# Nanobody variants against an Arcobacteraceae DUF2958 protein

The target is a DUF2958 domain-containing protein from Arcobacteraceae.

Target sequence: MYENFTDEQLKGIPALYAQDGLGEEKTKVYLKVSLRDYIWLITEYNPEEDLFFGFACLGDVEMAELGYISKIELEGIVNEYPVEVEKVDITLKEAKEKWIN

Starting nanobody: EVQLVESGGGVVQPGGSLRLSCAASGFTGKIMVMYWYRQAAGIERELIASIQYSGTTAYVDSVKGRFTISRDNSENTMYLQMNSLRAEDTGLYYCTAVTLEYDSSGDDVDLDYWGQGTLVTVSS

Predicted complex (target, then binder):
Amino acid sequence: MYENFTDEQLKGIPALYAQDGLGEEKTKVYLKVSLRDYIWLITEYNPEEDLFFGFACLGDVEMAELGYISKIELEGIVNEYPVEVEKVDITLKEAKEKWIN
Amino acid sequence: EVQLVESGGGVVQPGGSLRLSCAASGFTGKIMVMYWYRQAAGIERELIASIQYSGTTAYVDSVKGRFTISRDNSENTMYLQMNSLRAEDTGLYYCTAVTLEYDSSGDDVDLDYWGQGTLVTVSS
């Protein structure tokens, strides 16, 4: 069972909007959060608002989207279920090709 | 027992607005995703919008910019704000939900939990 996100996991994730306009080939993913078919690919983080930005796919590729992800709500899942959290260094395009299908 | 109850449908003129609600009860786990589907006469149900527990939303192109999905996790209630309604939006609107429950084999319980639907009629 995972606890809340650790400082080490959150270290180095750029602020919201820091990767705005880069396109998926250049946008970097910093955390992969996964539970079975559910995947959150975190690209940006605002610690003052407890807010991630990233790509979220919960089993339905057609409805997968970039968007804001509440860190507090996501931690509610991380604390209750066998979620895997992995620091990564990969582009959004590569991450989608590798893990989203 | 698990229940999904839609409400808020009605008759509205083109360009009008309606707000649909879906109240979920009886679920034992977190409701990870909630969806709105609609079904026009003679057509299969179509997925139109989704909202994740963590707040991320998605829409099909035909409703983007006109419909807004939201949810209240503390009340297990989902909403669909429908603006700029068109005749083609007429149909029976259903909500559905996916939860993190596992059977004895460790699989998700694929849940065919559907409400009765709420009718939206857009006519002049």

All structures and binding outcomes here are computed predictions, not laboratory measurements.

## The CDR loops and the target's hydrophobic side chains

The first variant pairs G29I in CDR1 with Y53K in CDR2 (numbering runs sequentially along each chain), and predicted binding is reduced. In the starting baseline, binder G29 only grazes target Y81, while binder Y53 rests against E73 and I77 on a target helix. The variant cannot be placed reliably, so the lost aromatic packing is only a possible cause.

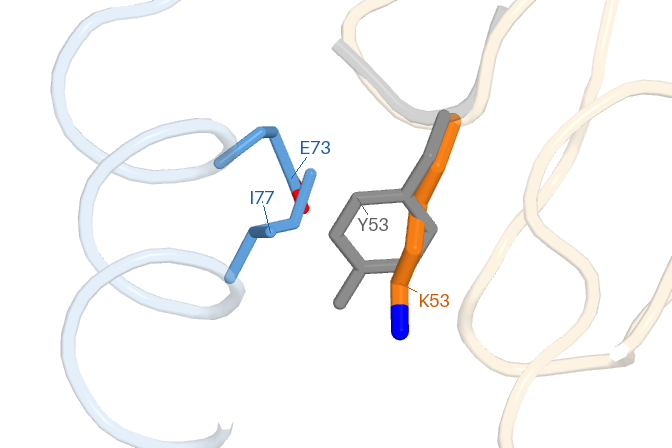
Y53K, overlaid on the baseline pose near target E73 and I77, with the old side chain gray, the new one orange and target residues blue. Only one of the repeated predictions is pictured each time, with dashes for its possible hydrogen bonds; the description keeps to bonds found in a majority of the models.

S50E in CDR2 with L100R in CDR3 is predicted to diminish binding. Binder S50 lightly touches target M63, and binder L100 lies against target L35, Y38 and Y81. No dependable pose emerges, but both changes bring charge to largely nonpolar surroundings, where shedding water would be costly.

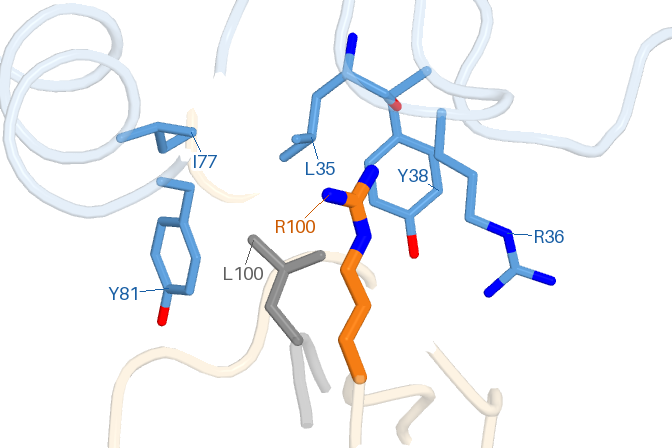
L100R, overlaid on the baseline pose, with target L35, Y38 and Y81.

Y35F in CDR1 and Y59T in CDR2 are together predicted to be tolerated, and the baseline stays. Binder position 35 trades faint contact with target L58 and D60 for faint contact with M63, which binder position 59 stops brushing. Neither tyrosine appears to contribute much here.

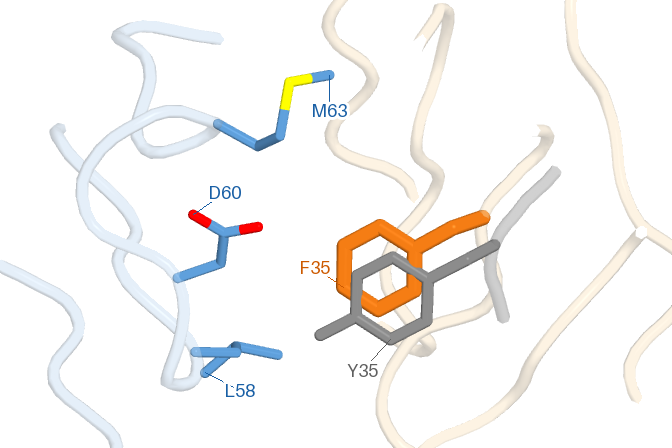
Y35F beside target L58, D60 and M63.

With V98F and D107Q, both in CDR3, predicted affinity is lower. Binder V98 just reaches target Y38, and binder D107 has no consistent partner. Phenylalanine may be too bulky, but the variant's placement is too uncertain to tell.

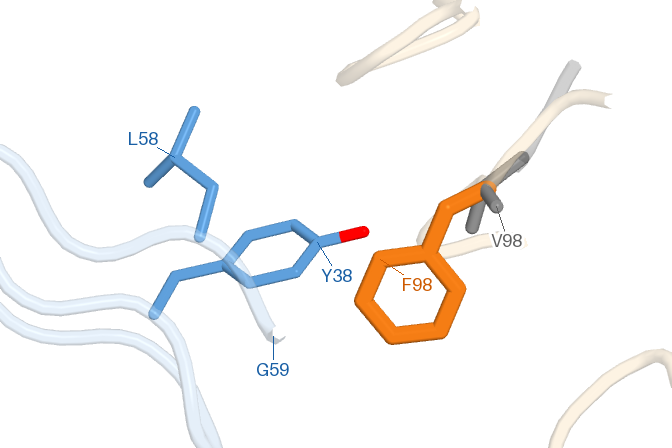
V98F near target Y38, L58 and G59.

Combining T56S in CDR2 with L100Y in CDR3 is predicted to boost binding greatly, and this variant becomes the baseline. Binder Y100 keeps the leucine's contacts with target L35, Y38 and Y81 and adds R36. Nearby, binder D110 gains a salt bridge to that arginine, though it also approaches the like-charged target D37.

Binder S56, by contrast, loses the threonine's hydrogen bond to the target Y68 backbone and most of its contact with target A56. Elsewhere, binder Y59 gains a backbone hydrogen bond to target E65, while binder M32 and V33 release target W40 and L58, respectively. The larger ring may drive the gain, but this pair alone cannot establish that.

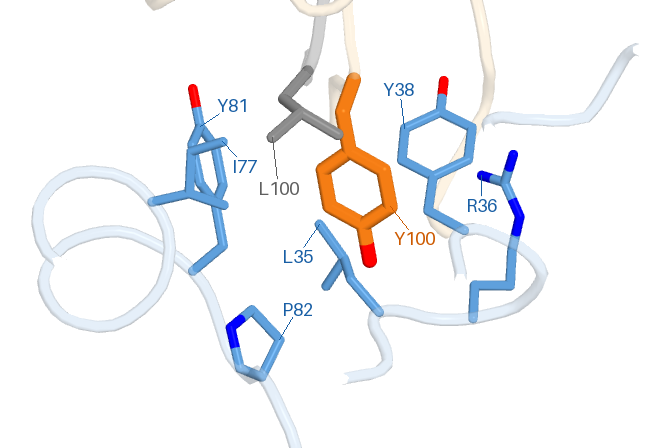
L100Y among target L35, R36, Y38 and Y81.

## CDR2 and the target's strands

G29W in CDR1 with S54N in CDR2 is predicted to be severely damaging. Binder G29 skims target E80 and Y81. Binder S54 hydrogen-bonds to target W40 and pairs backbone to backbone with target S70. Either larger side chain could crowd its site, though there is no trustworthy pose to check.

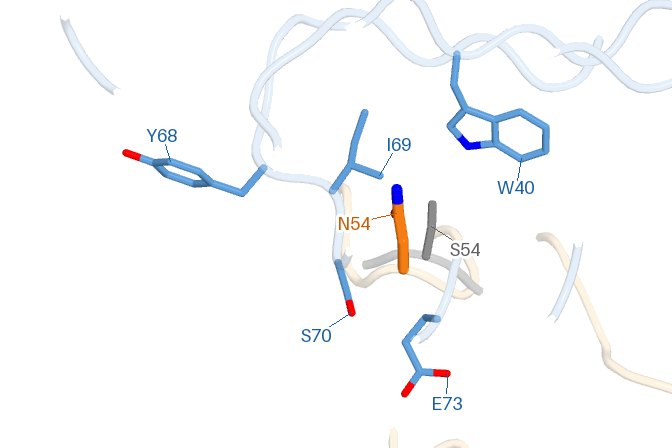
S54N, overlaid on the baseline pose, with target W40, I69, S70 and E73.

The CDR2 variant S50I is expected to be a weaker binder. Serine and isoleucine both sit against target M63, and the variant even adds packing from binder V33, V60 and Y100 to target L58, M63 and P82, respectively. The contacts do not explain the decline.

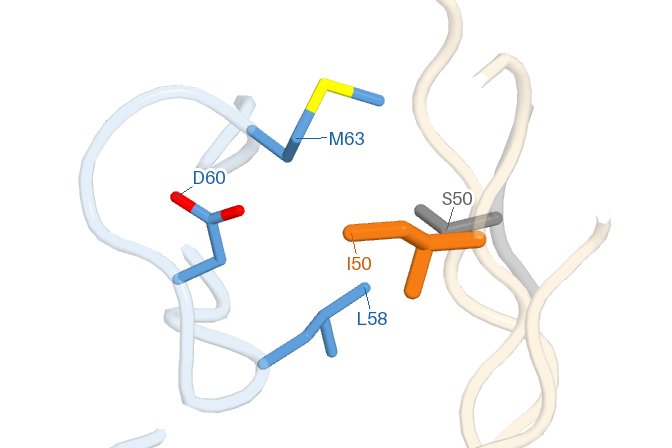
S50I beside target L58, D60 and M63.

S56T restores the CDR2 threonine, and predicted binding is improved, so it is carried forward. Binder T56 again presses on target A56 and hydrogen-bonds to the target Y68 backbone. Binder V33 regains target L58, while binder Y59 loses its bond to target E65. Threonine's methyl group plausibly supplies packing while orienting the hydroxyl. This baseline differs from the start only by L100Y, which now earns the credit for the earlier gain.

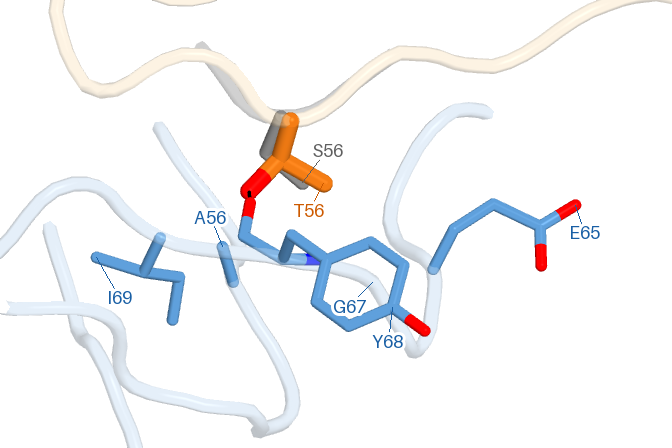
S56T with target A56, G67 and Y68.

## Charged residues on the target's helix and loop

K30W in CDR1 sharply lowers predicted affinity. Binder K30 lies along target G76, I77 and Y81, forms a salt bridge with E80 and makes a backbone hydrogen bond to Y81. Lysine offers a flexible hydrocarbon stem with a positive tip. Tryptophan lacks both flexibility and charge, which may be why the variant has no reliable placement.

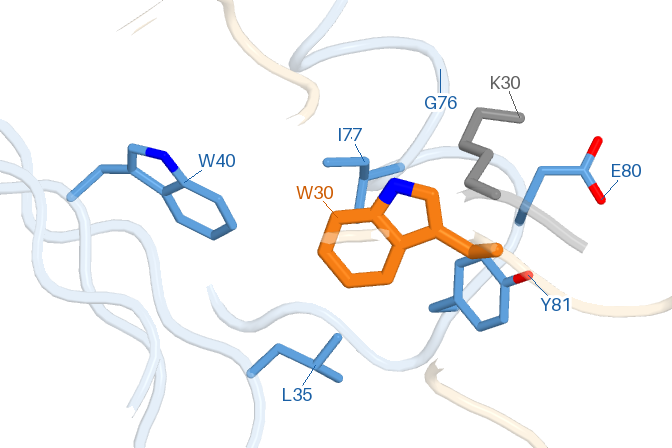
K30W near target G76, I77, E80 and Y81.

Predicted binding is also greatly reduced by Y53N in CDR2. Binder Y53 covers target E73 and I77 and hydrogen-bonds to E73, whereas asparagine keeps only the I77 contact. Binder K30 also leaves target G76, and binder V33 leaves target L58. The short amide probably cannot span the helix surface as the ring does.

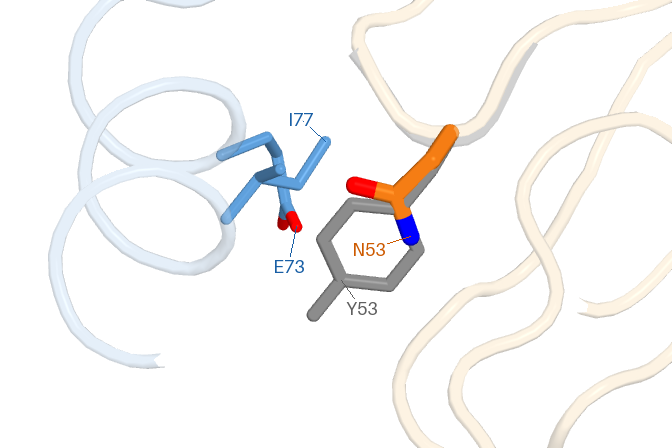
Y53N beside target E73 and I77.

D110V in CDR3 is predicted to diminish binding. Valine touches target R36 but gives up the aspartate's salt bridge to it, along with the hydrogen bond and packing to target Y38. Binder Y100 loses Y38 too. These interactions seem to outweigh any relief from removing a negative charge near target D37.

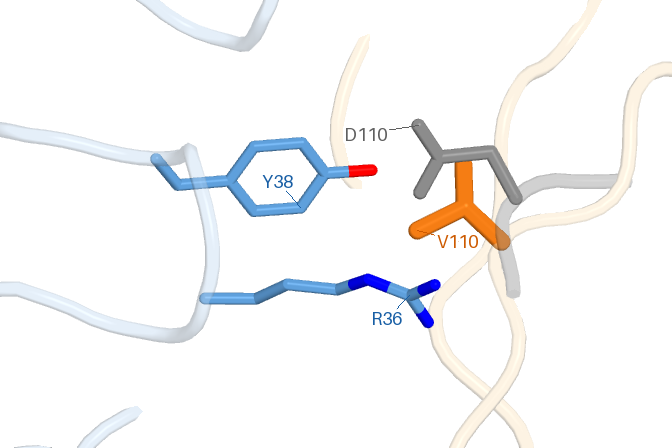
D110V with target R36 and Y38.

The CDR1 variant carrying K30D and M32F is expected to be a much weaker binder. Aspartate would put a negative charge beside target E80, and phenylalanine would put a rigid ring where binder M32 fits against target Y38, I77 and Y81. With the pose uncertain, neither change can be singled out.

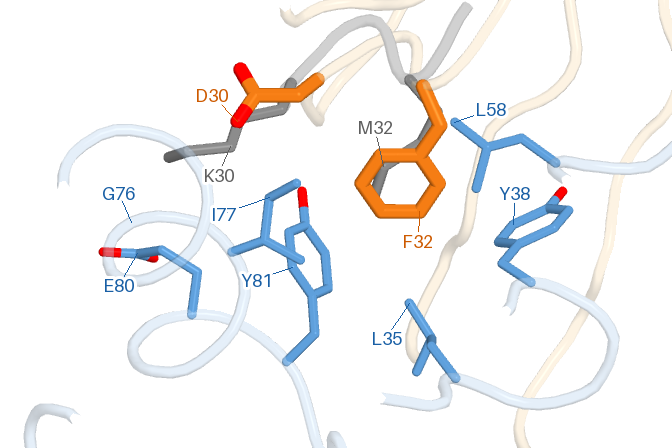
M32F and K30D with target Y38, I77, E80 and Y81.

K30R keeps the positive charge in CDR1, yet it is predicted to be highly damaging. Arginine could in principle pair with target E80, but no convincing pose results. Charge alone appears insufficient, and lysine's slimmer tip may matter for the fit along target G76, I77 and Y81.

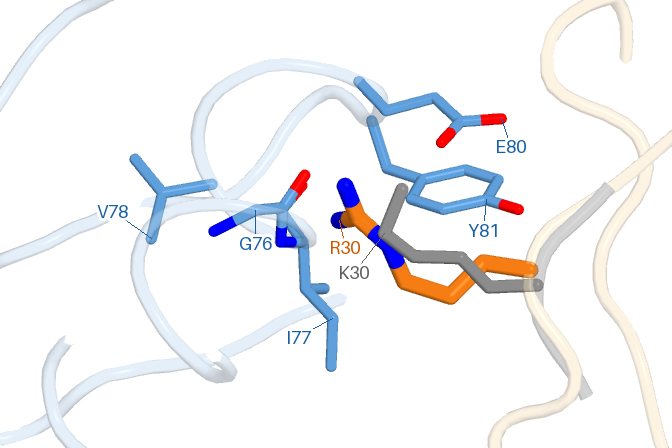
K30R, overlaid on the baseline pose, near target G76, I77, E80 and Y81.

## CDR2 between strand and helix

S54V in CDR2 is predicted to be advantageous and joins the baseline. Binder V54 keeps the backbone pairing with target S70 and replaces serine's hydrogen bond to target W40 with packing against W40, I69, E73 and L74. Binder Q52 shifts its hydrogen bond from the target A56 backbone to W40, and binder M32 regains contact with that ring. Valine seems to fill a mostly nonpolar recess while the tryptophan retains a polar partner.

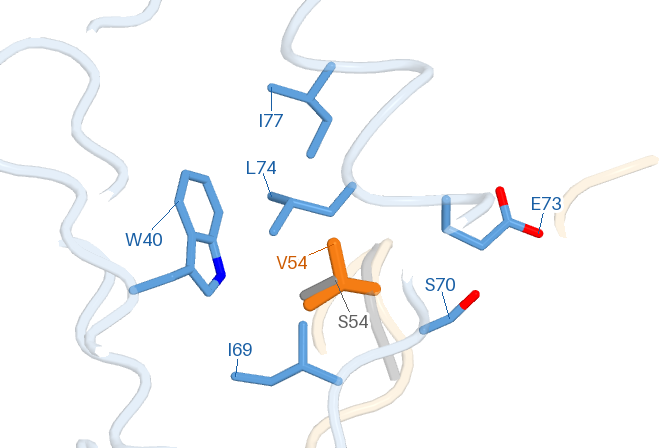
S54V among target W40, I69, S70, E73 and L74.

With V54A in CDR2 and D110E in CDR3, predicted affinity is lower. Binder A54 keeps the backbone bond to target S70 but packs only against L74, and binder M32 loses target W40. Binder E110 holds target Y38 but lacks the salt bridge to R36. Either loss could matter, and gains from binder Q52 to the target A56 backbone and binder Y102 to target P82 apparently do not compensate.

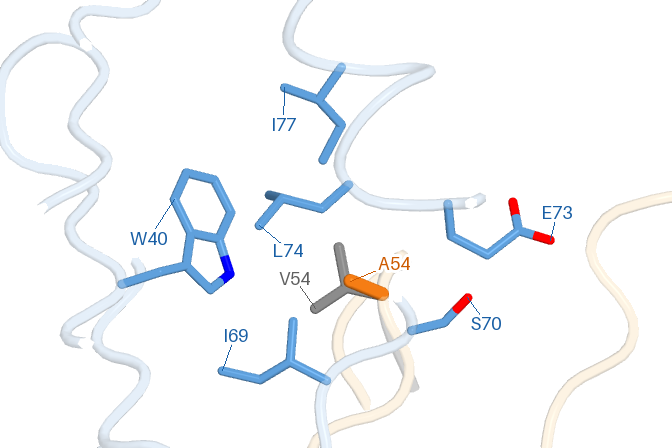
V54A with target W40, I69, S70 and L74.

G55I with T56V, both in CDR2, is predicted to diminish binding steeply. Binder position 55 makes only glancing contact before and after. Binder V56 still meets target A56 and G67 and adds E65, but has no hydroxyl to bond with the target Y68 backbone. Binder Q52 gains bonds to the target A56 and L58 backbones, while binder K30 loses target G76, the E80 salt bridge and the Y81 hydrogen bond. Losing the hydroxyl, glycine's backbone freedom or both may shift how the nanobody sits.

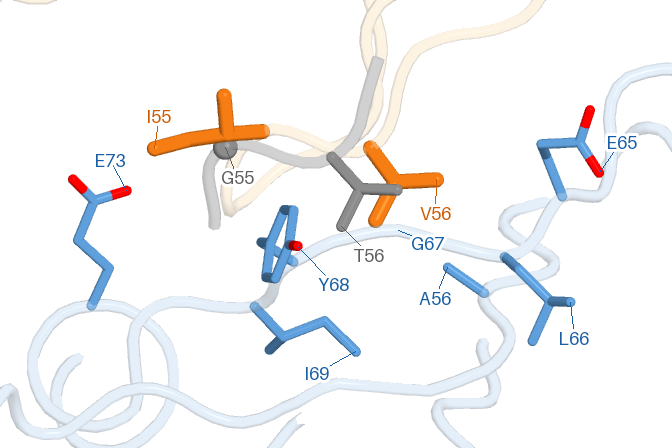
T56V and G55I near target A56, E65, G67 and Y68.

## The whole interface

The best design carries S54V and L100Y, and its predicted binding is greatly improved over the start.

Final nanobody: EVQLVESGGGVVQPGGSLRLSCAASGFTGKIMVMYWYRQAAGIERELIASIQYVGTTAYVDSVKGRFTISRDNSENTMYLQMNSLRAEDTGLYYCTAVTYEYDSSGDDVDLDYWGQGTLVTVSS

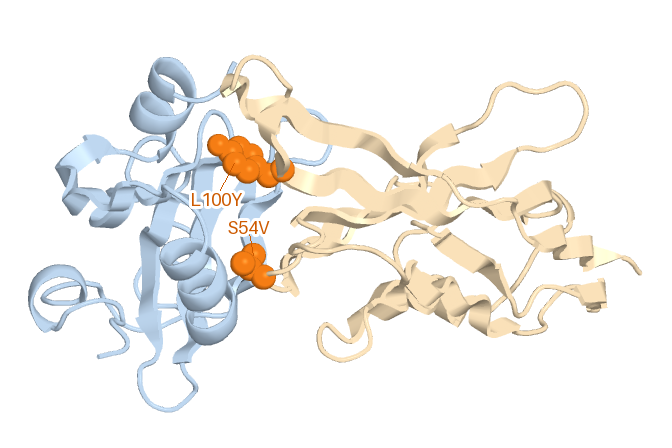
The final complex, with the target pale blue, the binder pale orange and the S54V and L100Y side chains as orange spheres.

The predictions favor a binder that covers the target's aromatic and aliphatic side chains while keeping well-placed polar bonds. In CDR3, that means tyrosine at 100 against target L35, R36, Y38 and Y81, and aspartate at 110 to engage target R36 and Y38. Along the target helix, they favor lysine at binder position 30 facing E80 and tyrosine at 53 over E73 and I77. The rest of CDR2 does best with a compact, branched nonpolar valine at 54 beside target W40, and threonine at 56 bonding to the target Y68 backbone.

The predictions disfavor replacing binder K30, even with arginine, shortening binder Y53 to asparagine, or placing isoleucine at 50 or valine at 110. Charge at 50 or 100 and extra bulk at 29, 32, 55 or 98 also look risky, though these binder changes were only assessed in pairs.